The binder covered a largely hydrophobic surface of a response regulator receiver domain-containing protein from Rhodospirillales. One helix formed much of this surface, with charged and nonpolar residues of nearby loops around it. All structures and binding effects described here were predicted by computation, and none was measured.

Target sequence: MTPDPSAPRIVVVDDDFLIQAYLTEIVGGLGCRVVDAAATAAEAVAAVERHRPDVVLMDVRLGGPPDGIAAAQEIKARAPEVAVIFITGSTEPETAARMAAVEPLAVLAKPILPEQLARILCREAPAQPRRVPPM

Starting binder (68 residues): QSRRYKTVITAIMTPEQLEEFLRRLEENPGGDGPRYIPDENFRMEIPKYYVEELPDGKYRVRIEVIVQ

Co-folded model of the target and the binder:
């Protein structure tokens, strides 16, 4: 499948290489382009600076400090136009407050299924220009 | 509400990553095949996988995955 050059450009951030591959498969299947993947906060910031994606899929936990929330804070400071979607297994109130302060586009709970990402990344407006054929 | 999502993913792995992948499967044998559990909130059932060694010493691993 040839990617649409106007498709949303995504950076995937997760410290597990198989989850990176899984998310890449999902995102690609939705018609988006994964332009880079990163396993650490520092790599995520560098990938965003290099690629200037539309969206970063950011796992909160990256195997050590700084975590994904800190990475997202840095990203928003340097590239405020880049949207952040957090992926988390944690529901601790302190973590939730830190995520909210980033003003993310969304916060998704693991495990991540294509339907969850489709609602955010492929915001088709079915009540919009898509006409209902029969009248 | 138990939704099962089935797919095939391809990962290019270093030898260290392949070793970690295989180790994790051995730790979680499961009744319907091994599972990959990167954390307690993410579980992948892996009924089958295929490994091809690449010229640069990495591996192309094609993995049948079920997520729910």
């Amino acid at each position: 499948m040839t990617p649409d050059p106007s498709a949303p450009r995504i950076v995937v951030v997760d410290d597990d290489f198989l989850i990176q591959a899984y998310l890449t498969e999902i995102v690609g299947g939705l018609g988006c382009r994964v332009v880079d993947a990163a396993a650490t906060a520092a790599e995520a910031v560098a990938a965003v600076e290099r690629h200037r994606p539309d969206v970063v899929l950011m796992d909160v936990r990256l195997g050590g400090p700084p975590d994904g929330i800190a990475a997202a804070q840095e990203i928003k400071a340097r590239a405020p136009e880049v949207a952040v979607i957090f992926i988390t297994g944690s529901t601790e109130p302190e973590t939730a407050a830190r995520m909210a302060a980033v003003e993310p586009l969304a916060v998704l709970a693991k495990p991540i299924l294509p339907e969850q990402l489709a609602r955010i990344l492929c915001r088709e407006a079915p009540a919009q220009p898509r006409r209902v054929p029969p009248m | 509400q138990s939704r099962r999502y089935k797919t095939v993913i391809t990962a290019i792995m270093t030898p260290e990553q392949l070793e970690e992948f295989l180790r994790r499967l051995e730790e979680n044998p499961g009744g319907d095949g091994p599972r990959y559990i990167p954390d307690e909130n993410f579980r992948m059932e892996i009924p089958k996988y295929y490994v091809e060694e690449l010229p640069d010493g990495k591996y192309r691993v094609r993995i049948e995955v079920i997520v729910q």

In the starting minibinder, strand residues including Y5, I9, F42, M44 and V67 lay against the target helix that carries F17, L18, I19 and Y22. At the margins, binder R3, R24 and D39 formed salt bridges with target E115, D16 and K110, respectively. Each candidate was built on, and compared with, the best design so far.

Y5→E + E20→G + D39→E + Q68→S ranked worse. Binder E5 gave up the tyrosine's packing on target Y22 and sat near target E115, whose salt bridge with binder R3 disappeared. E39 still paired with target K110 but approached target D14 and D59. Repulsion between carboxylates at either site may have contributed.

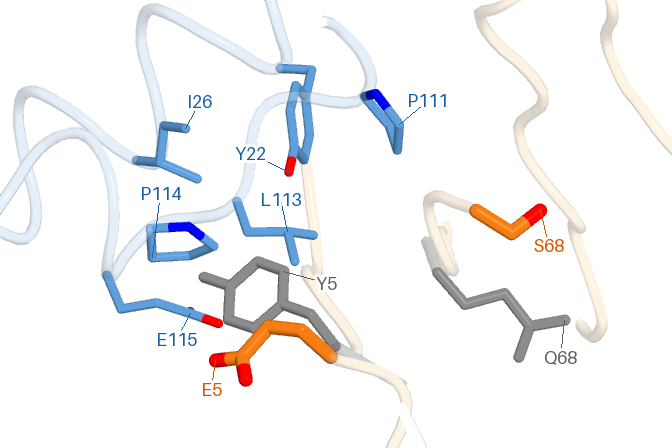
Y5→E and Q68→S near target Y22, P111, P114 and E115, with old side chains in gray, new ones in orange and target residues in blue. These views use one predicted model apiece and draw its polar contacts as dashes; only those that persist from model to model count as bonds in the text.

I9→Y + Q17→Y + N41→W + M44→T produced a large predicted loss, and the binder could not be placed reliably. Binder I9 and M44 had both rested on target L18 and Y22. Enlarging one while making the other small and polar could have spoiled that fit, although the four effects could not be separated.

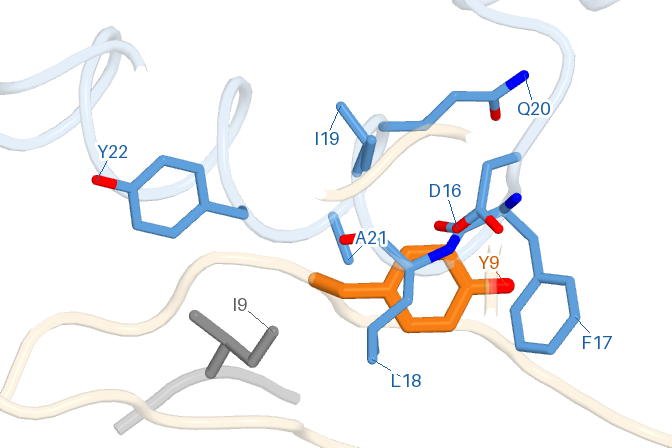
I9→Y, superposed on the earlier design's pose, near target L18, A21 and Y22.

With M13→I + E20→M + Y36→M + V67→W, predicted affinity fell sharply. Binder I13 still met target F17, but M36 lost the tyrosine's contacts with target D16 and L18. W67 reached only target Y22, whereas valine had also touched P111 and L113, suggesting that the indole fitted poorly there.

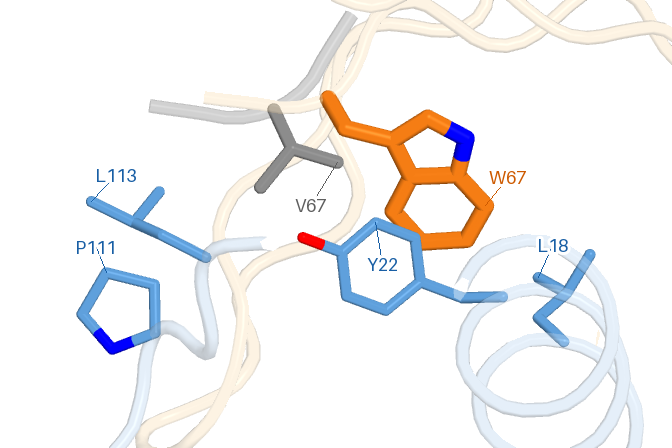
V67→W beside target Y22, P111 and L113.

V8→T was predicted to be tolerated, with no real change in rank, and was not retained. Both of these similarly shaped side chains only grazed target E25, so the added hydroxyl presumably had little to alter.

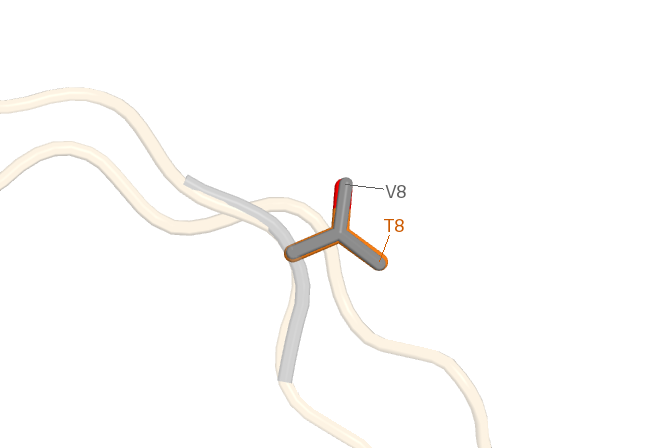
V8→T, with no target residue close enough to be drawn.

Y36→F also ranked about the same and was not kept. Removing the hydroxyl eliminated a hydrogen bond to target D16, while the ring stayed against target L18. That bond therefore seemed dispensable, perhaps because water can satisfy an exposed aspartate equally well.

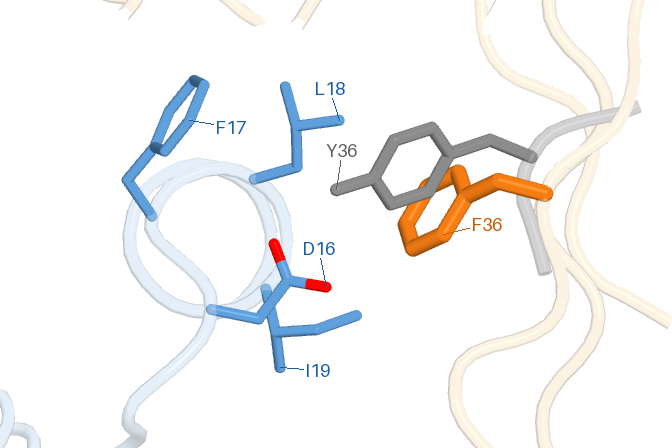
Y36→F beside target D16 and L18.

F21→N + Y36→F + M44→G was predicted to be severely damaging and left the binding mode unresolved. Since Y36→F alone had been neutral, the likelier cause was the removal of binder F21 and M44, two hydrophobic side chains that had covered target L18.

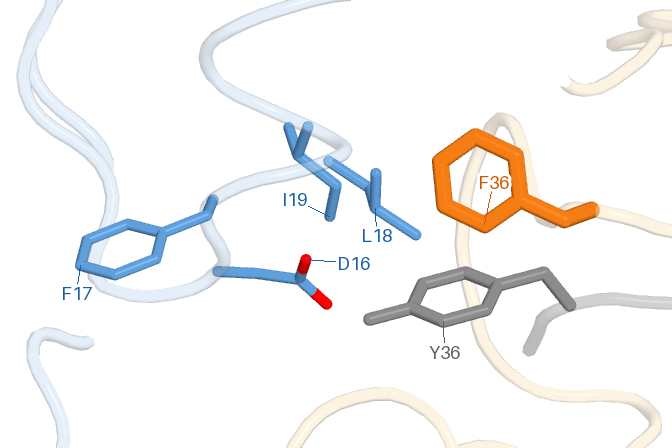
Y36→F near target D16, F17, L18 and I19.

Y5→F + A11→R + F21→Y + Y36→R ranked far worse, again without a dependable model of the complex. The two arginines brought charge close to the nonpolar face of the target helix, where burying it would be costly. This was a plausible explanation, but no substitution was isolated.

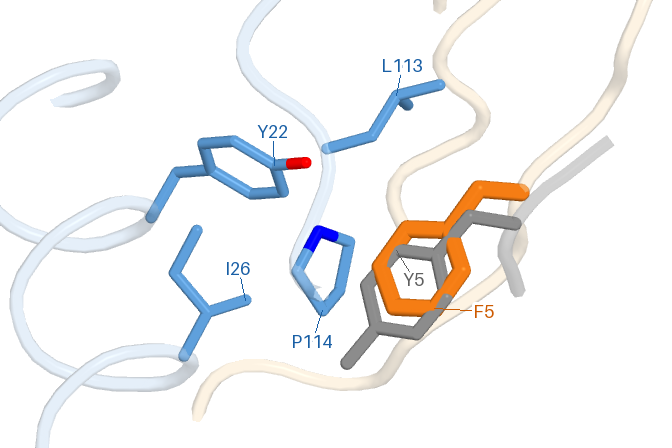
Y5→F near target Y22, I26, L113 and P114.

For I9→V + E20→K + F42→L + I46→T, the predicted effect was strongly negative, and no convincing pose emerged. Binder F42 had spanned target I19, Y22, K110 and P111, and I9 had lain along the target helix. Shrinking both may have left too little complementary surface.

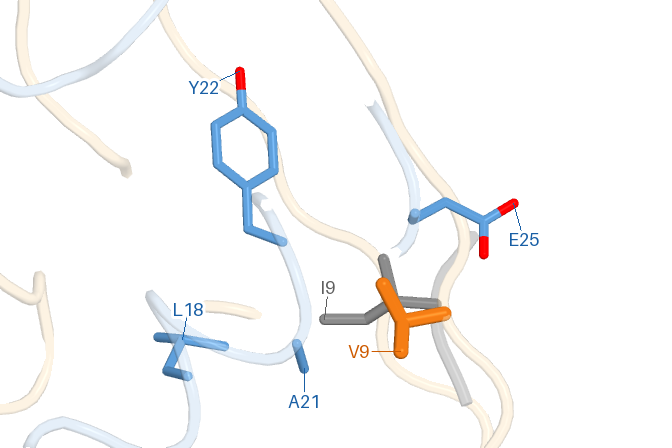
I9→V near target L18, A21, Y22 and E25.

A11→L gave a predicted gain and was carried forward. The binder's alanine had scarcely reached target A21, whereas leucine extended to target F17. Covering more of that aromatic ring apparently outweighed the loss of a hydrogen bond from binder N41 to the backbone of target G89.

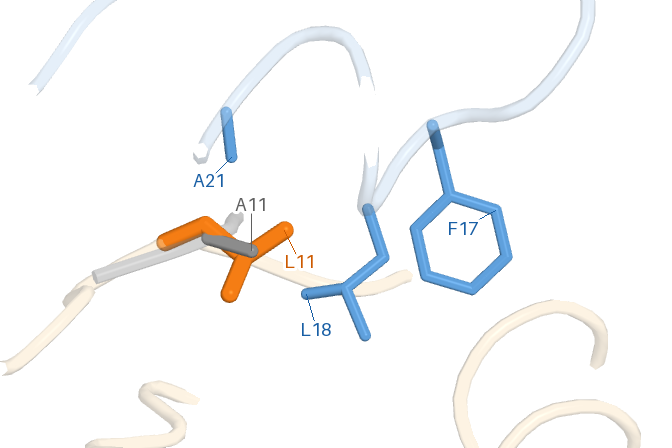
A11→L beside target F17, L18 and A21.

Predicted affinity dropped steeply with T7→K + F21→W + V67→L. Binder K7 lost the threonine's packing on target Y22 and only brushed target E25. L67 contacted Y22 alone, and binder M44 came away from target I19. W21 added a contact with target F17, which evidently did not make up for the other changes.

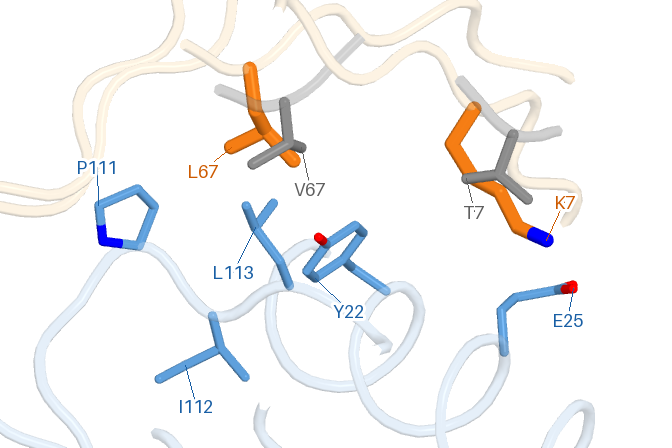
V67→L and T7→K near target Y22, E25, P111 and L113.

I9→L + Q17→A + R24→I ranked worse. Binder L9 touched more of the target helix than isoleucine had in the best design so far, adding L18 and E25. However, A17 largely withdrew from target F17, and I24 could not replace the salt bridge to target D16. These losses probably outweighed the extra packing.

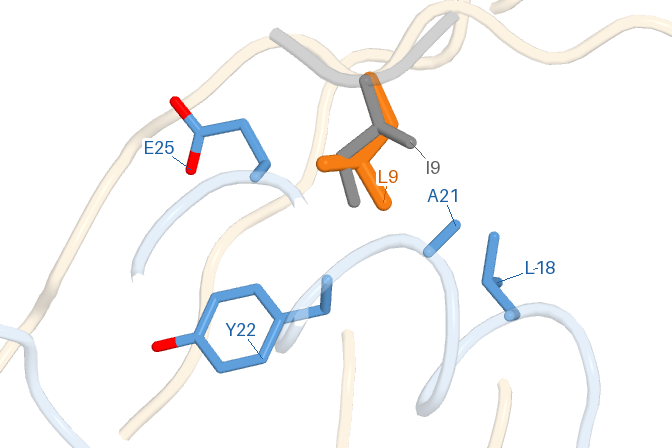
I9→L beside target L18, A21, Y22 and E25.

The predicted effect of F42→Y was neutral, and the best design so far kept its phenylalanine. Tyrosine packed on the same target residues, I19, Y22, K110 and P111, suggesting that the site had room for a hydroxyl but gained nothing from it.

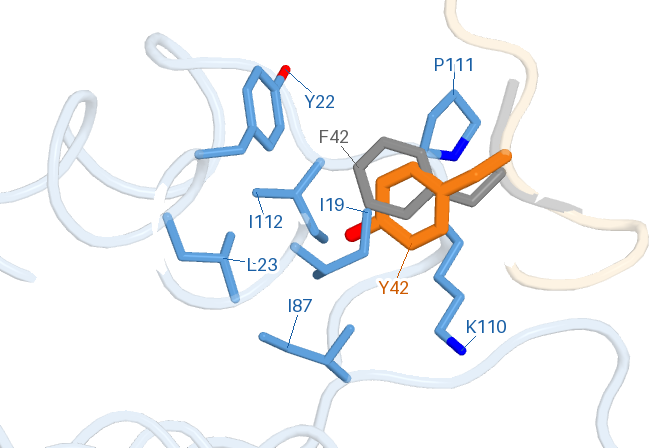
F42→Y among target I19, Y22, K110 and P111.

I9→R alone caused a large predicted loss and left the binder without a well-defined placement. Isoleucine had fitted against target A21 and Y22. A long, charged side chain seemed unsuited to this nonpolar contact, even with the acidic target E25 nearby.

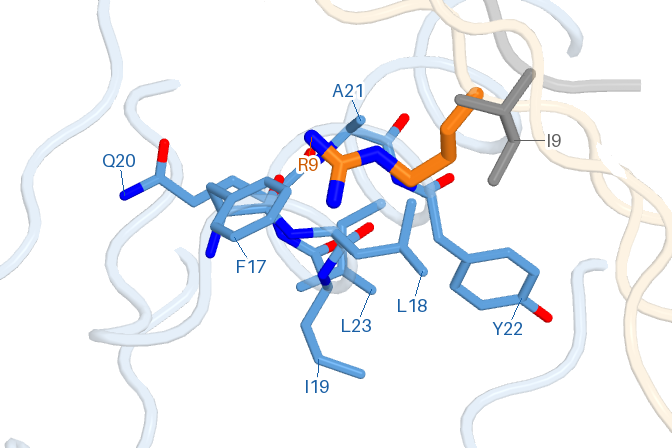
I9→R, superposed on the earlier design's pose, near target L18, A21 and Y22.

Q17→W + F21→V + P38→Y was predicted to be highly damaging. Neither new aromatic residue made a lasting contact, although binder Q17 had packed on target F17, and P38 on target D16 and I19. V21 met target F17 instead of L18, and binder M13, Y36 and M44 each lost packing, consistent with a disturbed fit along the helix.

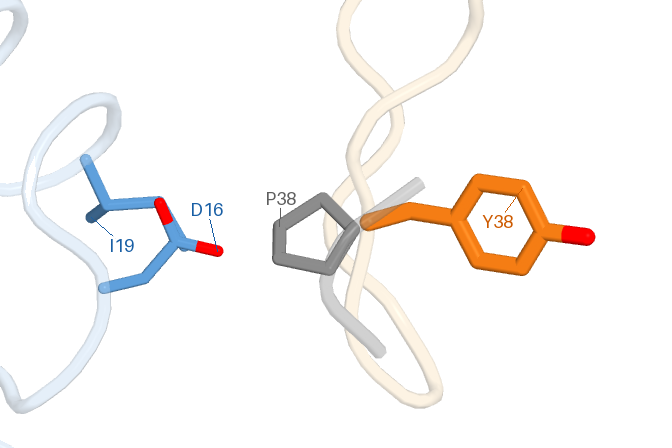
P38→Y near target D16 and I19.

R35→P + D39→A + E40→D + F42→Y ranked better, and all four substitutions were retained. Binder A39 gave up the salt bridge to target K110, but D40 paired with both K110 and target R61, where E40 had made no stable contact. P35 stayed off the target, binder I37 gained packing on target L18, and binder Y36 lost its contacts. As F42→Y had been neutral alone, the relocated carboxylate was a plausible, though unproven, source of the gain.

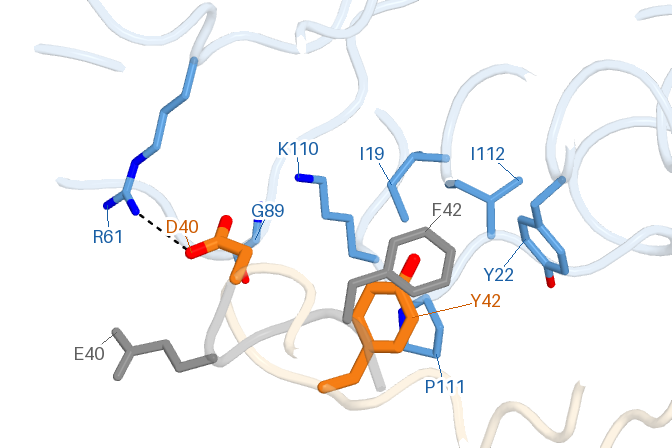
F42→Y and E40→D near target I19, Y22, R61, K110 and P111.

Y5→M lowered predicted affinity. Methionine preserved the contacts with target Y22, I26 and P114 but lost target L113, and binder I9 no longer packed on target E25. A broad, rigid ring probably filled this hydrophobic corner better than a flexible chain.

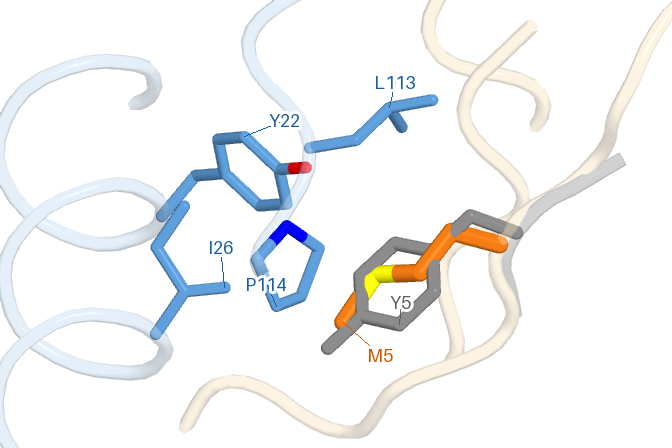
Y5→M beside target Y22, I26, L113 and P114.

R3→S + Y5→K + N41→D likewise gave a predicted loss. Binder S3 could not maintain the salt bridge to target E115, and K5 made none of the tyrosine's contacts. D41 lay against target K110 without forming a salt bridge and lacked the asparagine's hydrogen bond to its backbone. Any of these changes could have contributed.

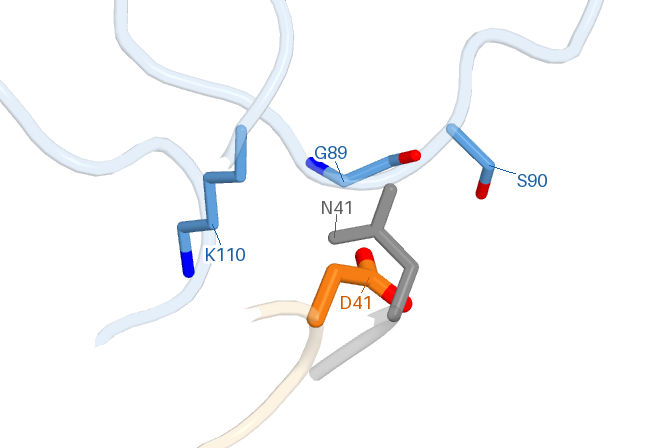
N41→D near target G89, S90 and K110.

P34→S + N41→G + M44→F was predicted to be advantageous and became the best design so far. Binder F44 covered target L18 as well as I19 and Y22, the two that methionine had been contacting. G41 made little contact itself, but neighbouring D40 gained a backbone hydrogen bond to target K110, possibly through greater loop flexibility. S34 remained away from the target. Better packing, a better-seated loop or both could have explained the gain.

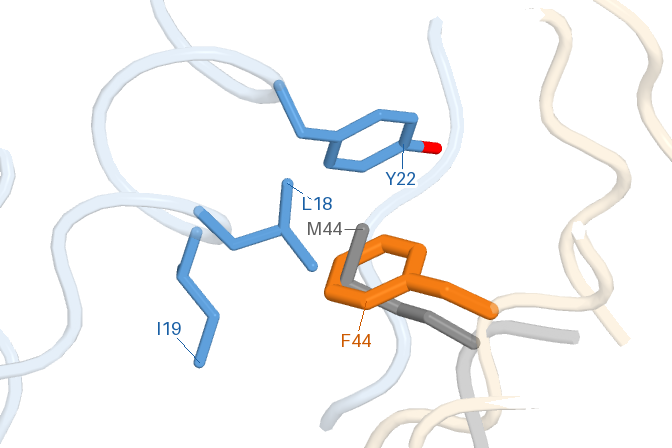
M44→F beside target L18, I19 and Y22.

This candidate was the best overall. It carried A11→L + P34→S + R35→P + D39→A + E40→D + N41→G + F42→Y + M44→F, ranked far better than the starting binder and had a confidently predicted interface.

Final binder: QSRRYKTVITLIMTPEQLEEFLRRLEENPGGDGSPYIPADGYRFEIPKYYVEELPDGKYRVRIEVIVQ

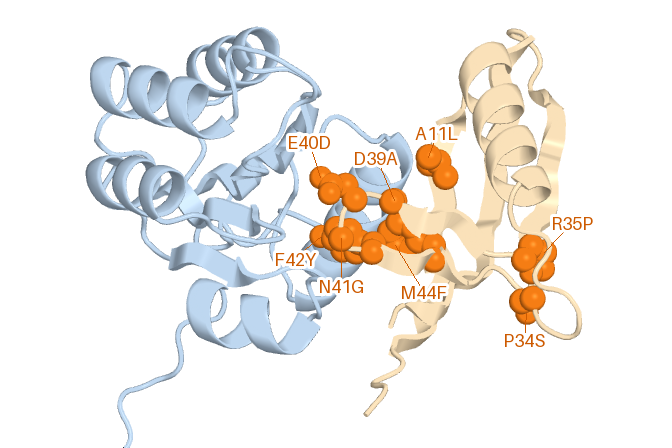
The final complex, with the target in pale blue, the binder in pale orange and side chains that differ from the start as orange spheres.

Overall, the predictions favored continuous hydrophobic coverage of target F17, L18, I19, A21 and Y22, extending to P111, L113 and P114. On the binder, this meant tyrosine at position 5, an aliphatic residue such as isoleucine at 9, leucine at 11 and either phenylalanine or tyrosine at 42. Phenylalanine at 44 and the compact T7 and V67 also belonged to the best design, although they were never varied singly. At the margins, the favored arrangement paired binder D40 with target R61 and K110, and binder R24 with target D16, with the same reservation. The hydroxyls at binder positions 8, 36 and 42 made little predicted difference.

The predictions argued against arginine at binder position 9 and against giving up the ring at position 5. More tentatively, they disfavored other charges on the hydrophobic face, acids near target E115, smaller side chains at binder positions 21, 42 and 44, and extra bulk at 38 or 67.